Side-chain choices in a minibinder against a DUF4265 domain-containing protein

On the target, a DUF4265 domain-containing protein from the Bacteroidota/Chlorobiota group, the binder covers a hydrophobic patch flanked by strands with accessible backbone groups and by acidic side chains.

Target sequence: MKYGIALKRFDTNINFPEEGLTVSCEVEALGDSKFKLLEHPICATQAKYGDVILADYESENKLKFLQVVVASEFEILDFILSKEISESENFKKLLNSLTEKDVFWQQDFGGIFCFCVKPNQVEKTKQFIQSALD

Starting binder, 91 residues: MEEFVKSFPEETQKKILLALKKAKDKFNEVKENRIGEGPEEQGDWLAEFVLNVLRKSNGLGEVAERYKELMESMPSSEFQKELKAFLEKVN

The predicted pose of the binder on its target:
């Protein structure tokens, strides 16, 4: 960020040393070396969207993951979609509908979509996504 | 792919195999949640998925770019076949 004040929310890189991965992720700084994940750290398995983690700065734009201190309730639904489906009007309408319902989603490489849902919405969300693409 | 992996120092080979194991496991997990795609169409994404896992893997940036060159050096369907066969051998 360009303002020179430590922002509460910012993009950074998180090194998961036990997994051998460094993943970009937006976080919210909570103080006391705690950060809330505002994106799902793709391919990492030790943390997920909405977790509060303990981490130390390795550099200005890199955190070293230490542990999860508060696990979020979210379930992560990963899907692989073709380019045709992911760019279709039906799927775009589905994404807009999820956004209006405050369901966090993100698109990643290779047609991968991640949908972060509360446990009681998992089956309904899976069925909603499947029906919109049939 | 076997020759590609063996072209690197032995310590790097171990890191590559671990990254490939992670890619294989994650791809299979995501495959269980697939929507609206035929089985054969998924092959194109496996090769790209592996590339991105290698790029995120600590210390494997050069490996990832050489893998991309290999991936682009042959027809996509041929590379996917060889990649799948190799991944079945990865623990």
């Amino acid at each position: 960020m360009k303002y020179g004040i430590a922002l509460k929310r910012f993009d950074t890189n998180i090194n998961f040393p036990e997994e051998g991965l460094t993943v970009s992720c937006e976080v919210e700084a909570l103080g006391d070396s705690k950060f809330k994940l505002l994106e799902h750290p793709i391919c990492a398995t030790q943390a997920k969207y909405g977790d509060v983690i303990l981490a130390d700065y390795e550099s200005e734009n890199k955190l070293k993951f230490l542990q999860v201190v508060v696990a979020s309730e979210f379930e992560i639904l990963d899907f692989i979609l073709s380019k045709e489906i992911s760019e279709s009007e039906n799927f775009k309408k589905l994404l807009n509908s999820l956004t209006e319902k405050d369901v966090f989603w993100q698109q990643d490489f290779g047609g991968i979509f991640c949908f972060c849902v509360k446990p009681n919405q998992v089956e309904k969300t899976k069925q909603f996504i499947q029906s919109a693409l049939d | 792919m076997e020759e590609f992996v063996k072209s690197f120092p032995e310590e790097t080979q171990k890191k590559i195999l671990l990254a490939l194991k992670k890619a294989k496991d994650k791809f299979n997990e995501v495959k269980e949640n697939r929507i609206g795609e035929g089985p054969e169409e998924q092959g194109d994404w496996l090769a790209e998925f592996v590339l991105n896992v290698l790029r995120k893997s600590n210390g494997l940036g050069e490996v990832a770019e050489r893998y991309k060159e290999l991936m682009e050096s042959m027809p996509s369907s041929e590379f996917q076949k060889e990649l799948k066969a190799f991944l079945e051998k990865v623990n």

Every structure and outcome here comes from computing and comparing predicted complexes, and none is measured. Each candidate carries mutations in the template, the best binder so far.

1. Problem: Would K26Q/N58F outcompete the template for the target? Solution: No, it is predicted to lose badly. In the template, binder K26 in helix 2 forms a salt bridge with target D78, and binder loop residue N58 hydrogen-bonds to target N15, G20 and T22. The mutations remove a charge and a side-chain amide, but the candidate cannot be placed reliably, and neither mutation can be blamed alone.

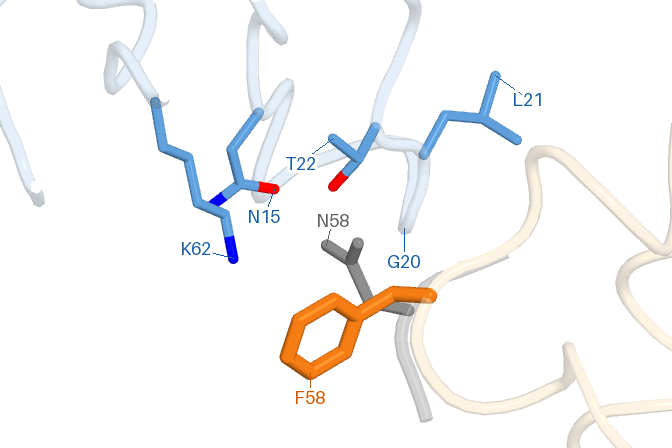
N58F is shown with the old side chain in gray, the new in orange, and target N15, G20, L21 and T22 in blue. Only one of the repeated predictions is pictured each time, with dashes for its possible hydrogen bonds; the description keeps to bonds found in a majority of the models.

2. Problem: In which direction does Q42I push binding? Solution: Nowhere; predicted binding stays put. Binder Q42 in helix 3 only grazes target I80, and isoleucine finds no lasting partner, which suggests a peripheral position.

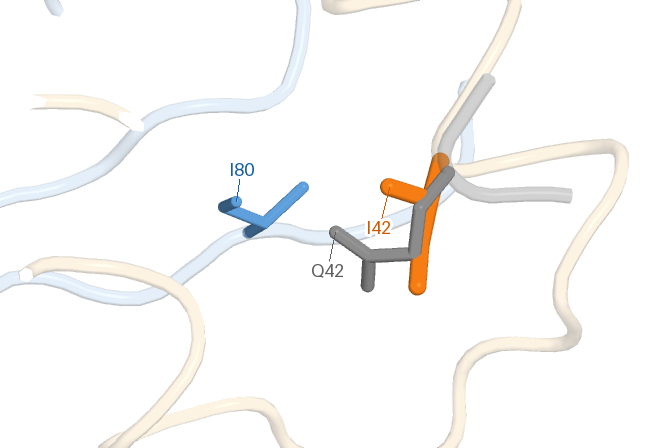
Q42I is shown beside target I80.

3. Problem: Would F49Y count as an affinity-maturing mutation? Solution: No, modelled affinity stays flat. Binder F49 in helix 3 rests against target C43 and I112, while tyrosine meets I80 and I112. Either aromatic ring seems able to cover this hydrophobic patch.

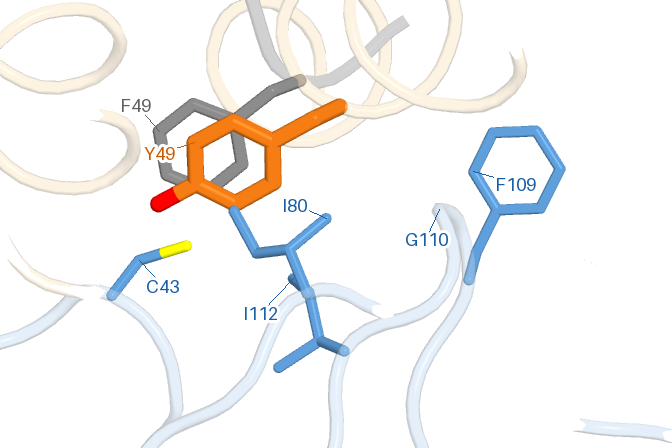
F49Y appears among target C43, I80, F109 and I112.

4. Problem: Would you keep S57N or drop it? Solution: Drop it; predicted binding suffers. Binder loop residue S57 brushes target G20 and L21, and asparagine settles against L21. These contacts do not explain the loss.

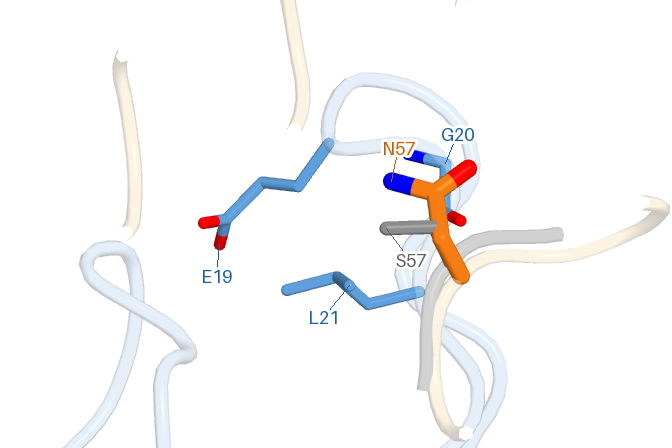
S57N is drawn with target E19, G20 and L21.

5. Problem: Is K22A worth making? Solution: Probably not; binding is predicted to fall. Binder K22 in helix 2 lies against target E19 and forms a salt bridge with it. Alanine has neither the reach nor the charge, a plausible cause, though the candidate's placement is too uncertain to confirm it.

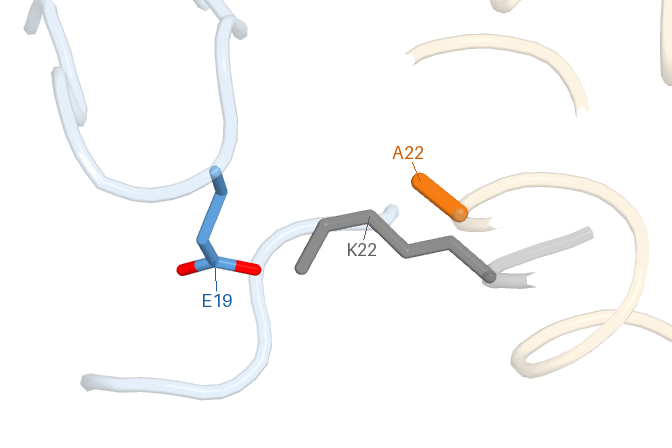
K22A is shown with target E19.

6. Problem: Does N58L compromise binding? Solution: Yes, computed binding is compromised. Leucine is close to asparagine in size but cannot supply its side-chain hydrogen bonds to target N15 and T22. No dependable complex emerges, so the need for those bonds is an inference.

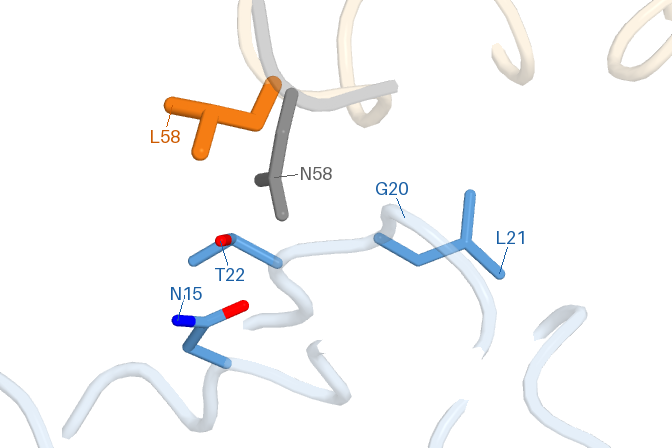
N58L is laid onto the template's pose beside target N15, G20, L21 and T22.

7. Problem: Would K56M outcompete the template? Solution: Yes, it is predicted to win by a wide margin. Binder K56 in helix 3 offers only a backbone hydrogen bond to target T22. Methionine keeps that bond and nestles against target V23, C43 and F109, probably because a flexible, uncharged chain suits this nonpolar surface. The candidate becomes the template.

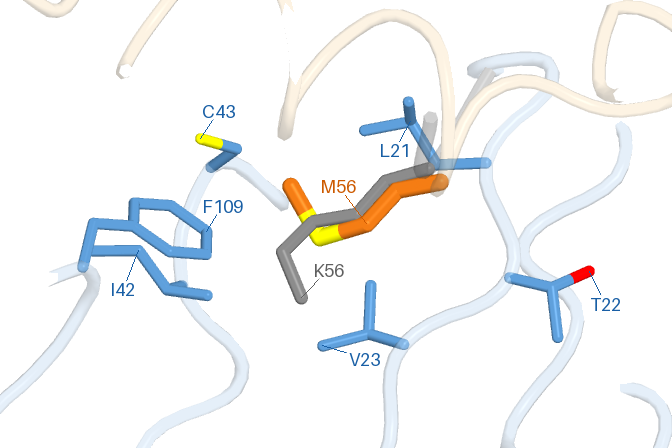
K56M appears among target T22, V23, I42, C43 and F109.

8. Problem: Which way does E37R/F49H move binding? Solution: Neither way appreciably, the prediction says. At binder loop position 37, arginine trades a hydrogen bond to the backbone of target S82 for bonds to those of L81 and G110. Binder H49 retains target F109 but gives up C43 and I112. A gain may offset a loss, but the pair cannot establish that.

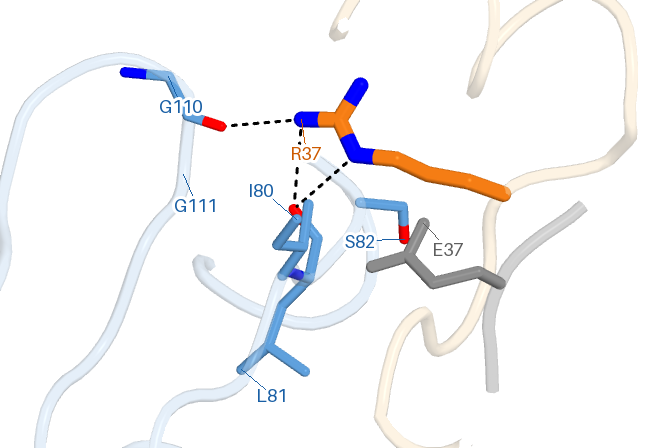
E37R is drawn with target I80, L81, S82 and G110.

9. Problem: Does N58E mature affinity? Solution: No, it severely erodes predicted affinity. Glutamate keeps the backbone bond to target G20 but loses the hydrogen bonds to N15 and T22 and the packing against L21. Polarity alone seems insufficient, since this longer, charged side chain cannot donate hydrogen bonds as asparagine does.

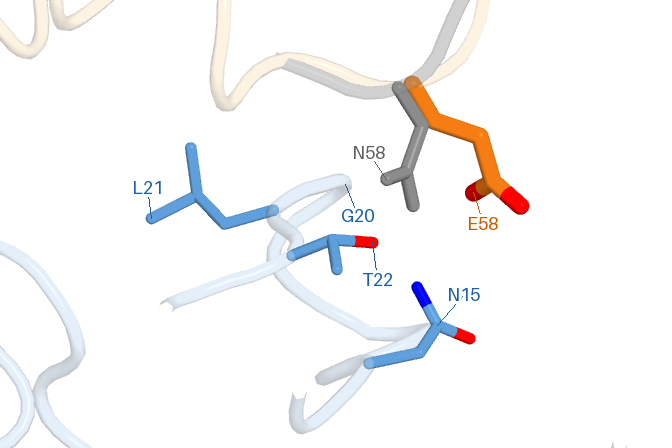
N58E is shown beside target N15, G20, L21 and T22.

10. Problem: Should R34Y be kept or dropped? Solution: Either would do; modelled binding hardly shifts. Binder loop residue R34 has no consistent partner, whereas tyrosine leans on target I80. Binder V30 meanwhile loses touch with target F79, perhaps offsetting the new contact. The template stays as it is.

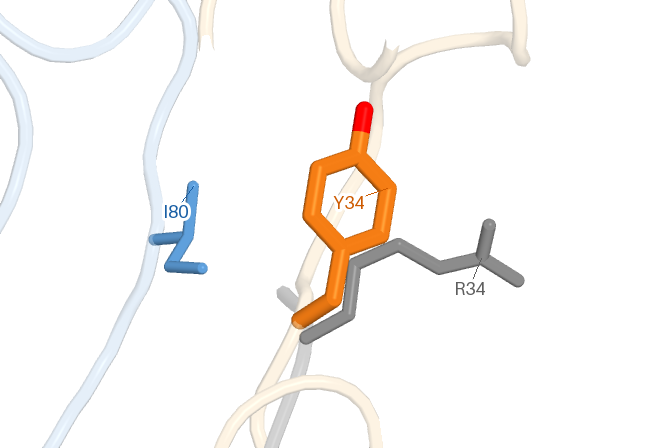
R34Y appears next to target I80.

11. Problem: Is E37V worth a place in the binder? Solution: Probably, yes; a gain in binding is predicted. Binder E37 touches target L81 and hydrogen-bonds to the backbone of S82, while valine simply sits against S82. A compact nonpolar group may be cheaper to shield from water here, although contacts also shift elsewhere, with binder K22 forming a salt bridge to target E19. E37V joins K56M in the template.

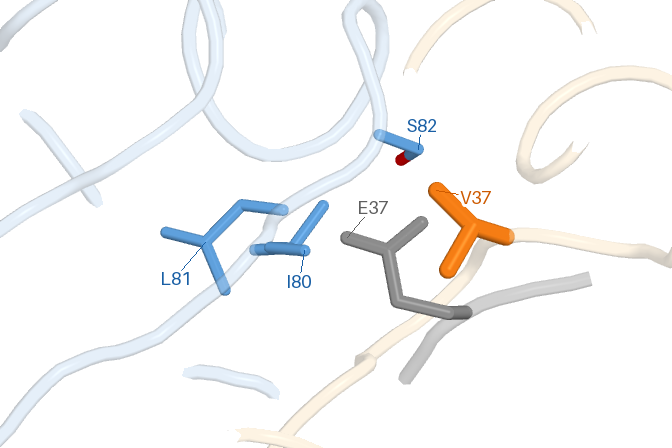
E37V is shown with target I80, L81 and S82.

12. Problem: Does V30I/Q42L compromise binding? Solution: It does not; it strengthens predicted binding. In helix 2, binder V30 contacts target D78 and I80, and the larger isoleucine also reaches F79 and I112. Binder L42 merely skims target I80, where glutamine had no lasting contact. Fuller hydrophobic packing is a plausible explanation, but neither mutation is tested alone. Both enter the template.

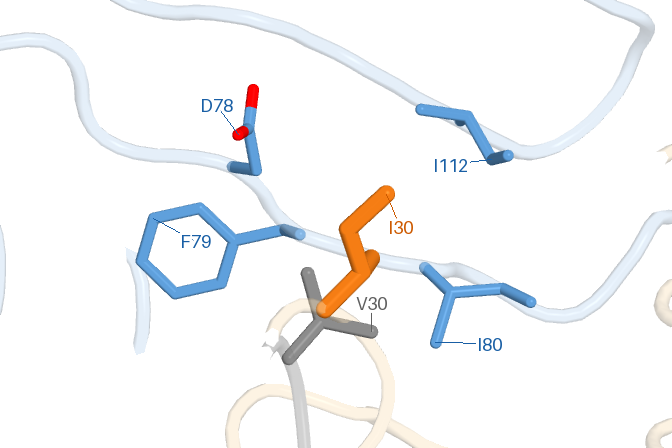
V30I appears among target D78, F79, I80 and I112.

13. Problem: Would N58Y beat the template to the target? Solution: No, it is expected to lose. Tyrosine preserves only the backbone bond to target G20, giving up N15, L21 and T22. The bulky ring apparently cannot reproduce the small amide's hydrogen bonding.

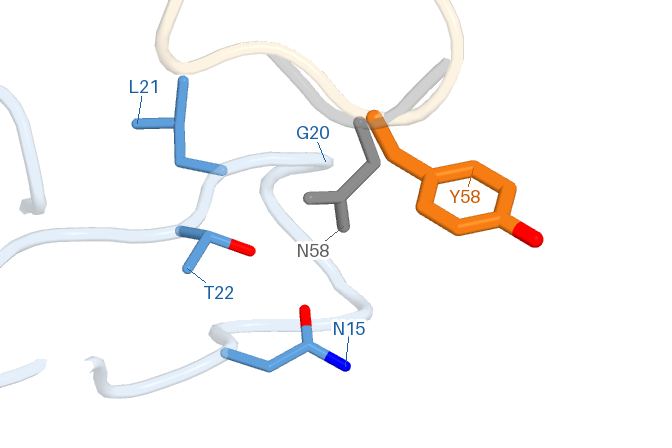
N58Y is drawn with target N15, G20, L21 and T22.

14. Problem: In which direction does V37N push binding? Solution: Downward, in the prediction. Valine touches target L81 and S82, whereas asparagine retains only S82, and binder N33 loses its backbone bond to target I80. Valine may help seat this loop against the target.

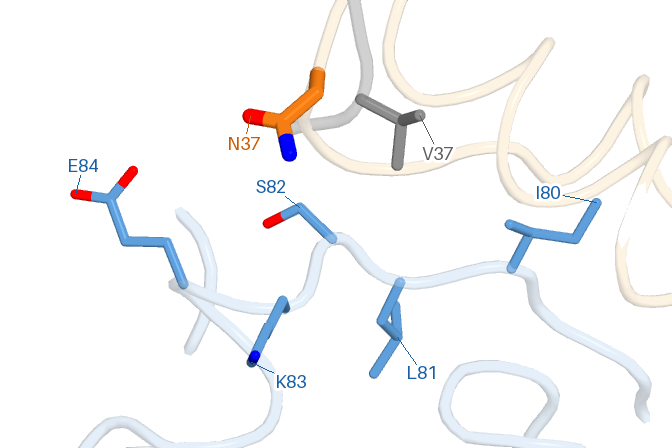
V37N is shown beside target I80, L81, S82 and K83.

15. Problem: Would K22Y/N58F be considered affinity-maturing? Solution: No, computed affinity drops sharply. Binder Y22 leaves lysine's partners, target E19 and L21, for C43 and T45. Binder F58 holds only target G20, and binder I30 loses target F79 and I112. The result fits the other replacements of binder N58, but the two mutations' shares cannot be separated.

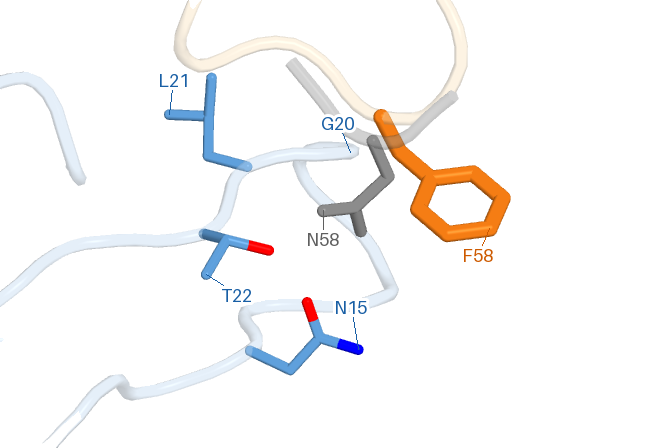
N58F appears with target N15, G20, L21 and T22.

16. Problem: Would you keep L18R or drop it? Solution: Either way, predicted binding is about the same. Binder L18 in helix 2 makes no persistent contact, while arginine hydrogen-bonds to the backbone of target E18. A bond at the rim may gain little in competition with water. The template retains leucine.

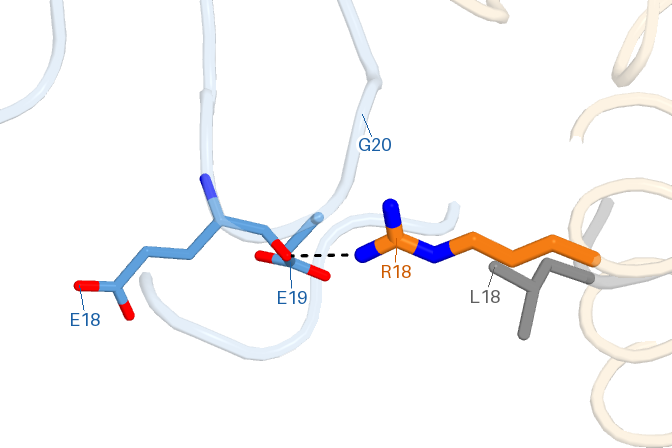
L18R is drawn beside target E18, E19 and G20.

17. Problem: Is K22E/E41D worth making? Solution: Probably not; weaker binding is expected. Binder E22 loses lysine's hold on target E19 and L21, possibly through charge repulsion. In helix 3, binder E41 touches target S82 and bonds to the backbone of K83, but the shorter aspartate scarcely reaches S82. Either loss could matter.

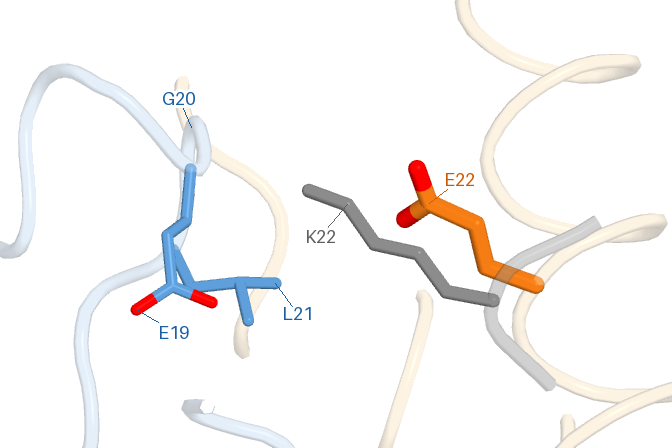
K22E is shown with target E19, G20 and L21.

18. Problem: Does K22H compromise binding? Solution: Yes, modelled binding weakens. Histidine keeps the bond to the backbone of target E19 but rests on E19 instead of L21, and binder N58 loses its bond to the backbone of target T22. Lysine's length and positive charge may both help here.

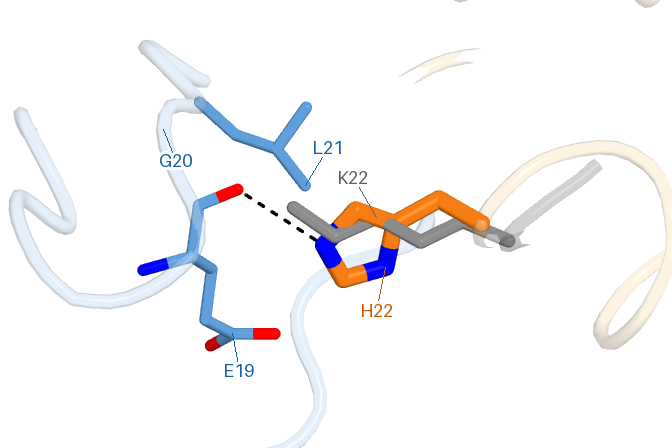
K22H appears beside target E19, G20 and L21.

The best design is candidate 12, which carries V30I/E37V/Q42L/K56M. It is predicted to bind far better than the start, and its interface is modelled with confidence.

Final sequence: MEEFVKSFPEETQKKILLALKKAKDKFNEIKENRIGVGPEELGDWLAEFVLNVLRMSNGLGEVAERYKELMESMPSSEFQKELKAFLEKVN

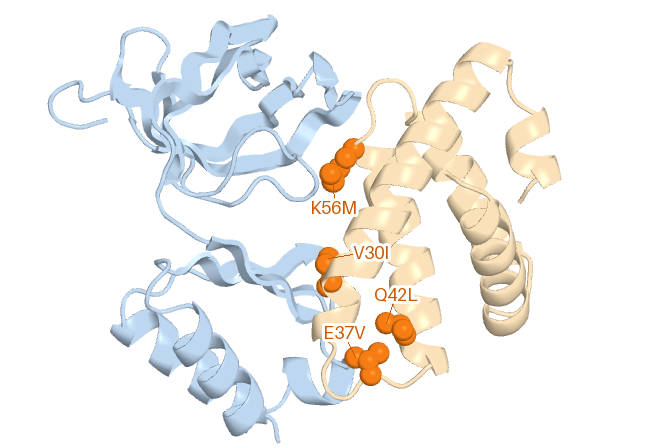
The final complex shows the target in pale blue and the binder in pale orange, with the V30I/E37V/Q42L/K56M side chains as orange spheres.

What, then, does this target want from a binder? The predictions favor nonpolar cover for its hydrophobic patch, most clearly methionine at binder position 56, against target I42, C43 and F109. Binder F27, W45 and F49 add aromatic packing around target I80, F109 and I112, with tyrosine tolerated at 49. Valine is preferred to glutamate or asparagine at binder position 37, and I30 with L42 is favored as a pair. Binder N33 and I35 pair their backbones with target I80, and I35 also with S82.

At the polar margins, the predictions favor binder N58 for its hydrogen bonds to target N15 and T22, and binder K22 beside target E19. The best design also keeps binder K26 against target D78 and binder E41 against target S82 and K83, though neither is tested alone. The predictions argue against nonpolar, aromatic or acidic replacements for binder N58, alanine or histidine at 22, and asparagine at 57, and they offer little reward for extra contacts from binder positions 18 and 34.